# Side-chain changes in a minibinder against ThiS

Our starting design is a helical minibinder of 79 residues that lays its fourth helix against the thiamine biosynthesis protein ThiS from Planctomycetota.

The target sequence: MIKTTIQITVNGESVALDAPATVATLIAKRQPRPPFAVEVNKKLVRRASYEATPLANGDTVEIVTLVGGG

The starting binder: SLREEARELARELARRAERRFGPEVAREVRELARELIRAGRSVRDVVGAFRGLLRLIENPDLPPAVLLSQLDEAIDEVQ

Modelled complex:
Amino acid sequence: MIKTTIQITVNGESVALDAPATVATLIAKRQPRPPFAVEVNKKLVRRASYEATPLANGDTVEIVTLVGGG
Amino acid sequence: SLREEARELARELARRAERRFGPEVAREVRELARELIRAGRSVRDVVGAFRGLLRLIENPDLPPAVLLSQLDEAIDEVQ
């Protein structure tokens, strides 16, 4: 099986993911503390769409959380 | 009635979102709030969801993206 990685930006930092990747894949790895929101290329991704939203090389992702405990 | 209460709470949420985040966020809130009312199997659960969202928007540090995401999550929870 051929392994492919993509490079994306998450909250301003470069991240490599194994392709194929979705928003659901990223959230499962990052496990942000709820509540949070996800934006891909400055567009909000609805939670119902996480599994159906592919991530591609060069995508910019913002995971927005409440500021808790500093 | 509970259905009337749900609609009143949805309108209040949109009003608060408009004051804090502007008309574009408020438009999205209204769209998702209508979806929440339509999706609910129980009007009581819909009312409870809106009350939780109204408590959330009282947080002065709340980003608008988190409000919208929590609305979206509430839609899934009431189905």

Along that helix, the binder's V66 nestles against the target's P35, F36 and V64. S69 hydrogen-bonds to the backbone of target F36 and rests on A37, while Q70 leans on P35. The binder's D72 and E73 form salt bridges with target R46 and R47 respectively. From outside the helix, binder P63 meets target V64, and binder E35 pairs with R46. All structures and binding effects here are predictions and may be mistaken. We compare each variant with the baseline, the best design up to that point, and every change is made in the binder.

1. Can you tell me whether the R34A and D61K variant gains or loses affinity? Neither; predicted affinity is about the same. Position 34, on helix 2, has no lasting contact with the target before or after. In the loop, D61 grazes target L66, and lysine only grazes L66 and V67. The starting design remains the baseline.

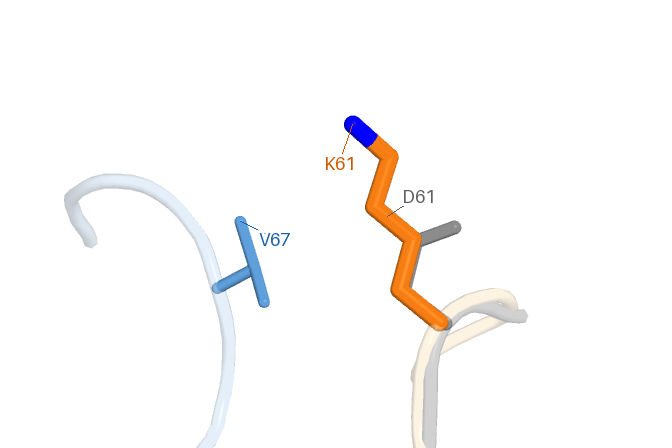
D61K is shown near target V67, with the old side chain gray, the new one orange and the target blue. Only one of the repeated predictions is pictured each time, with dashes for its possible hydrogen bonds; the text counts only contacts that most of the models share.

2. Would D61K alone bind any differently from the baseline? Essentially no differently, by prediction. The lysine again brushes target L66 and V67, which suggests that charge matters little at this edge of the interface.

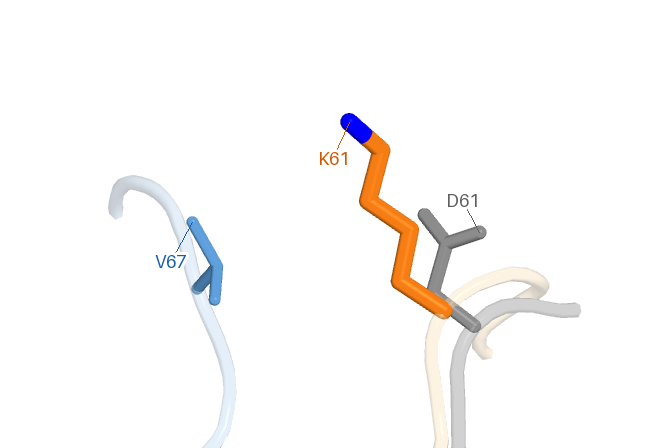
D61K is shown beside target V67.

3. Does E58R strengthen or weaken the complex? It is predicted to do neither. On helix 3, neither glutamate nor arginine holds on to the target. A salt bridge appears elsewhere, between binder D76 and target R46, without evident benefit.

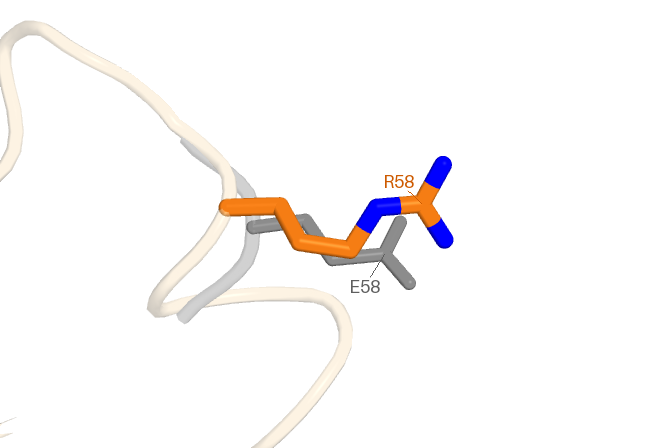
E58R is shown, with no target residue near enough to draw.

4. How would you rate L68M with Q70P: helpful, harmful or neutral? The pair badly hurts predicted binding. In the baseline, L68 skims target L44 and Q70 rests on P35; the variant cannot be placed reliably. Proline lacks the backbone hydrogen that a helix uses for bonding and may distort helix 4, though we cannot separate the two changes.

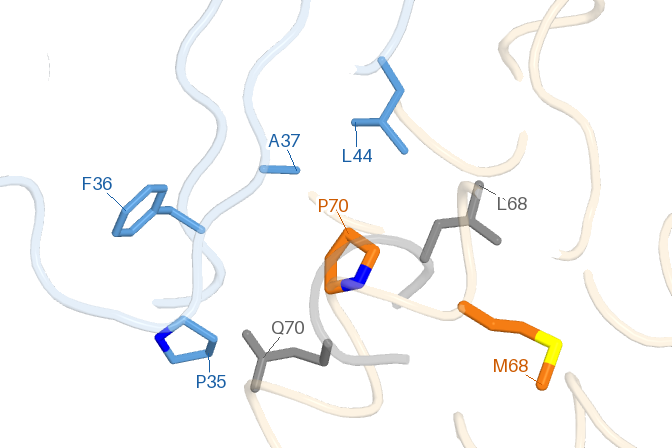
Q70P and L68M are shown with target P35, F36, A37 and L44.

5. Does the D61L variant gain or lose affinity? Neither, as computed. Leucine might seem a natural partner for target L66, but like aspartate it makes only glancing contact, probably too little for its greasiness to count.

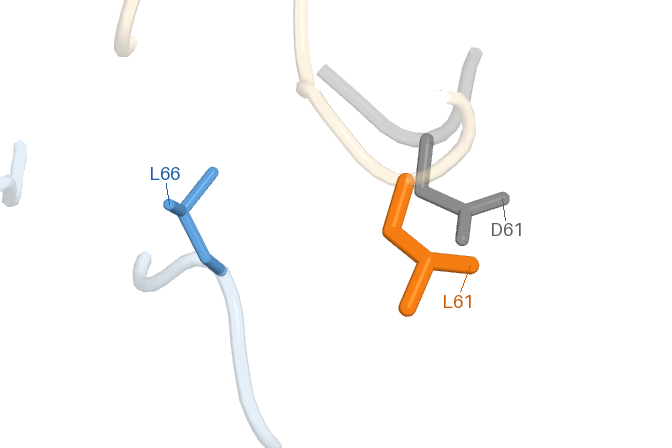
D61L is shown beside target L66.

6. Would E24R with G40A alter binding? No appreciable difference is expected. Position 24 on helix 2 and position 40 in a loop make no sustained contact with the target in either form.

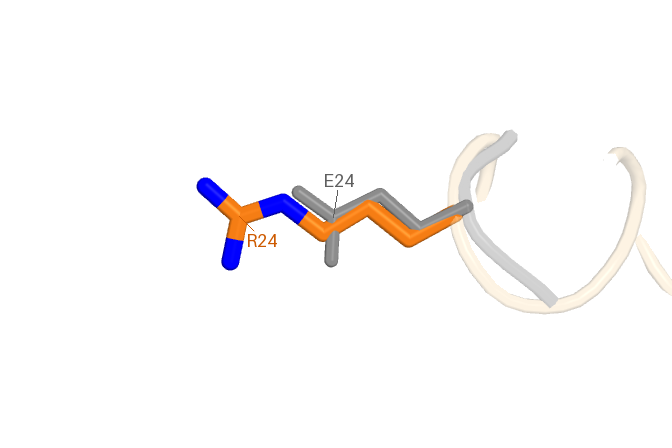
E24R is shown, with no target residue within drawing range.

7. Do G40A and I75L together strengthen or weaken the complex? In the model they do neither. Position 40 stays out of contact, and on helix 4 the leucine gives up only I75's faint touch on target R46.

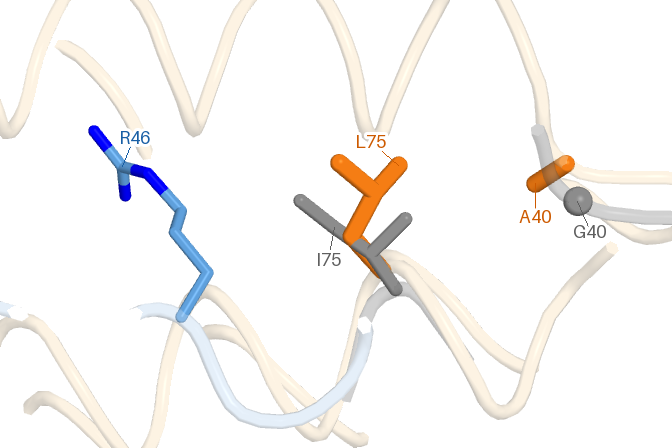
I75L and G40A are shown with target R46.

8. Does E35R help, hurt or make no difference? It is predicted to be neutral. On helix 2, a salt bridge to target R46 gives way to a positive charge near that same arginine. We might expect a penalty, so its absence suggests that this bridge contributes little.

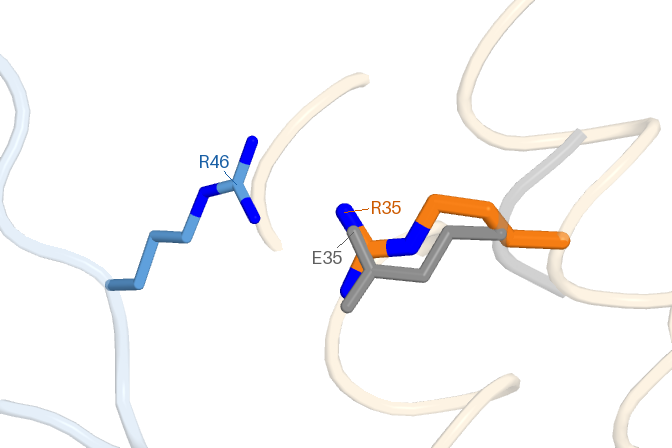
E35R is shown beside target R46.

9. Is affinity gained or lost with R41K and L56E? Predicted affinity holds about level. Loop position 41 engages the target in neither form, and position 56 on helix 3 loses a marginal contact with target L66. Binder A65 settles against target V64, with no net advantage.

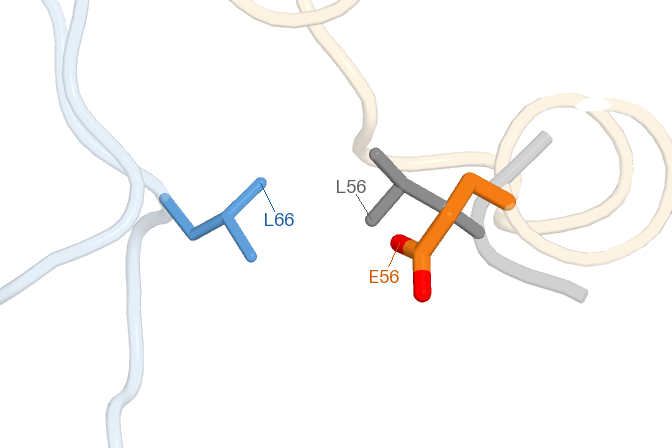
L56E is shown with target L66.

10. Would E35W with N59E bind any differently from the baseline? Yes, more weakly, by prediction. E35 pairs with target R46 and loop residue N59 brushes L66, but the variant has no dependable bound arrangement to compare. The bulky tryptophan, the new charge near a hydrophobic residue, or both could be responsible.

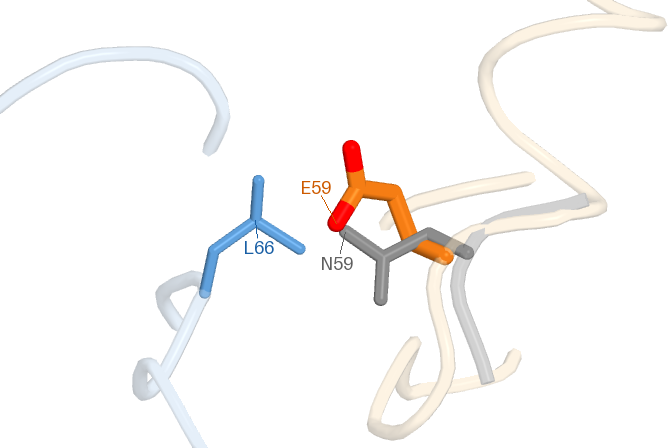
N59E is shown with target L66.

11. Does E35K strengthen or weaken the complex? It does neither in the prediction. The bridge to target R46 disappears, and lysine finds no regular partner. As with E35R, the bridge looks dispensable, so its loss alone is unlikely to explain the previous variant.

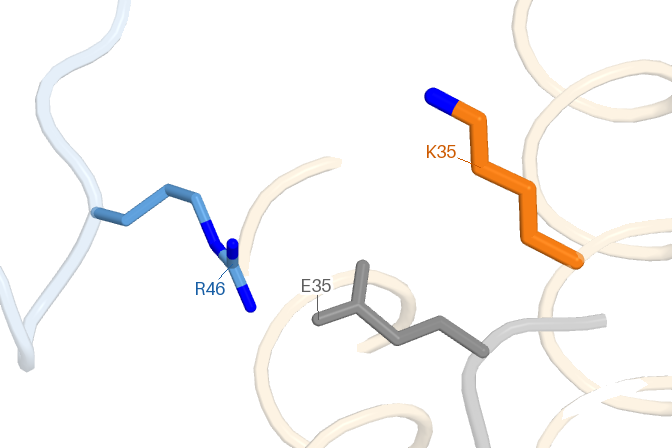
E35K is shown beside target R46.

12. How would you rate G48D with D76L? The pair greatly helps predicted binding. Position 48 on helix 3 has no steady contact either way. On helix 4, D76 only grazes target A48, whereas leucine lies against both R47 and A48. Alanine's methyl group and the carbon stem of arginine offer a nonpolar surface, so this packing is a plausible cause, although neither change is tested alone. Both carry forward into the new baseline.

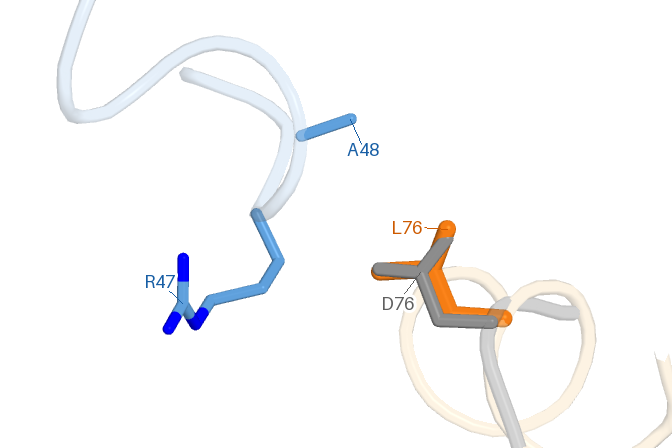
D76L is shown with target R47 and A48.

13. Can you tell me whether D72Y gains or loses affinity? It loses predicted affinity. From helix 4, D72 lies against target R46, pairs with its charge and accepts a hydrogen bond from the backbone of R47. Tyrosine contacts L44 and R46 but keeps neither polar interaction. Binder E35 also loses its bridge to R46, and L76 its contact with R47. The small acid seems to anchor this stretch, and we keep it.

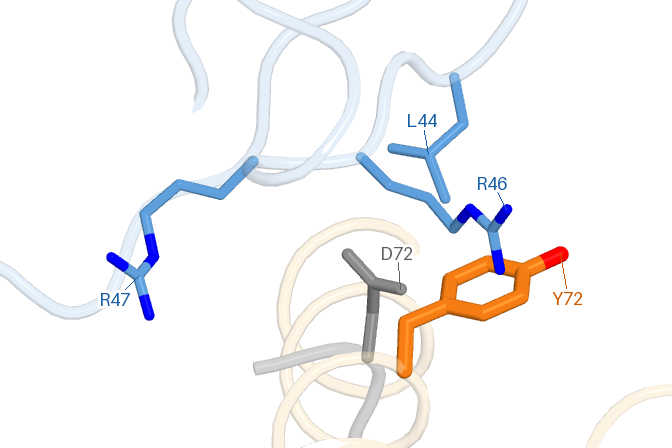
D72Y is shown with target L44, R46 and R47.

14. Does A65L strengthen or weaken the complex? It weakens the modelled complex severely. A65, early in helix 4, lightly touches target A37, E39, L44 and V64, while leucine presses against the charged E39. The likely reading is that this space suits a methyl group and cannot comfortably take a leucine.

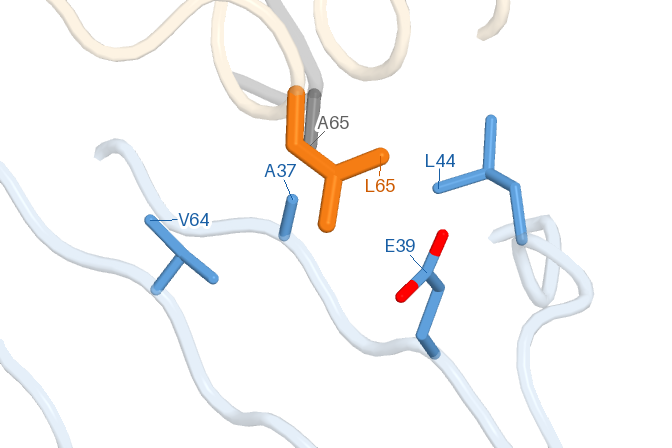
A65L is shown among target A37, E39, L44 and V64.

15. Would N59V with S69V change how tightly the binder holds? Yes, it is expected to hold far more weakly. Loop residue N59 merely skims target L66, whereas S69 on helix 4 bonds to the F36 backbone and sits against A37. The variant yields no trustworthy placement. Valine has no hydroxyl for that bond, which makes position 69 a suspect, but N59V may contribute.

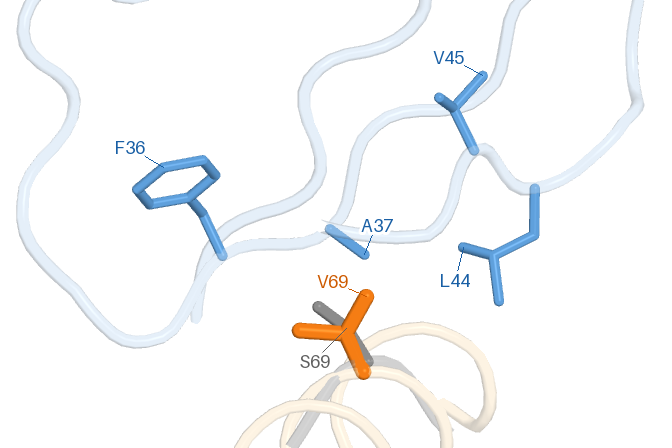
S69V is shown with target F36, A37, L44 and V45.

16. Is L76F helpful, harmful or neutral? It helps predicted binding. Phenylalanine meets the same target residues as leucine, R47 and A48, so the list of partners does not explain the gain. Its flat ring may cover them more fully, and aromatic rings often lie favorably against arginine. L76F joins the baseline.

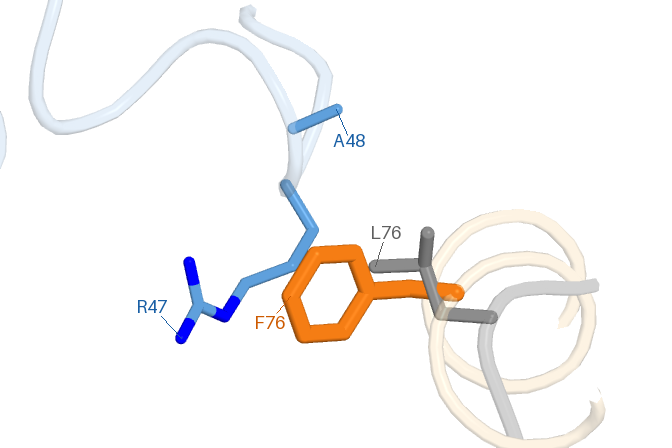
L76F is shown with target R47 and A48.

17. Does the S69K variant gain or lose affinity? It loses a great deal, as computed. Lysine touches target F36 and A37, but serine's backbone hydrogen bond is gone. Along the helix, binder V66 loses its packing against F36, E73 against R47, and F76 against A48. The long side chain probably shifts the helix from its seat. Together with the valine variant, this points to a need for something small and polar, and S69 stays.

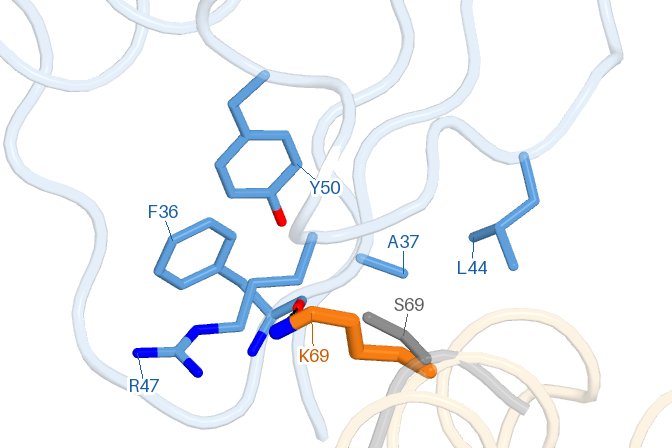
S69K is shown with target F36, A37, L44, R47 and Y50.

The best design overall carries G48D and D76F relative to the start. It is predicted to bind far more strongly, through a confidently modelled interface.

Its sequence: SLREEARELARELARRAERRFGPEVAREVRELARELIRAGRSVRDVVDAFRGLLRLIENPDLPPAVLLSQLDEAIFEVQ

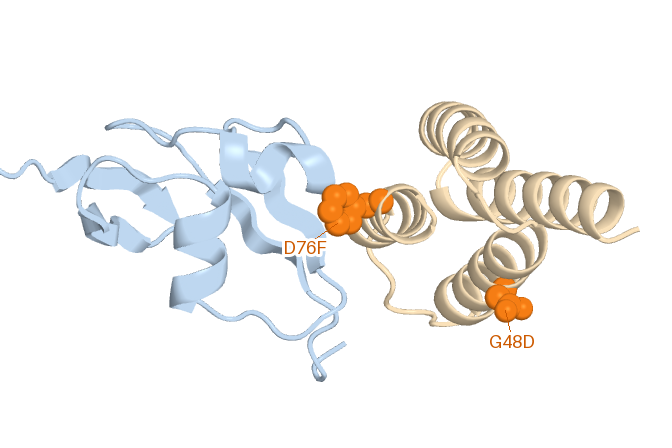
The whole final complex is shown with the target pale blue, the binder pale orange and the side chains that differ from the start as orange spheres.

So what does this target want from a binder? The predictions favor an unbroken helix 4 seated close to the target's strands, with a small alanine at 65 and a serine at 69 to bond to the F36 backbone. They favor aspartate at 72, engaging target R46 and the R47 backbone, and a hydrophobic side chain at 76 over R47 and A48, with phenylalanine ahead of leucine. Binder P63, V66, Q70 and E73 complete the modelled interface, though none is varied alone.

Charge appears to matter little at binder positions 35, 58 and 61. The predictions argue against added bulk at 65 or 69, against giving up the polar bonds at 69 and 72 and, more tentatively, against proline within the binding helix.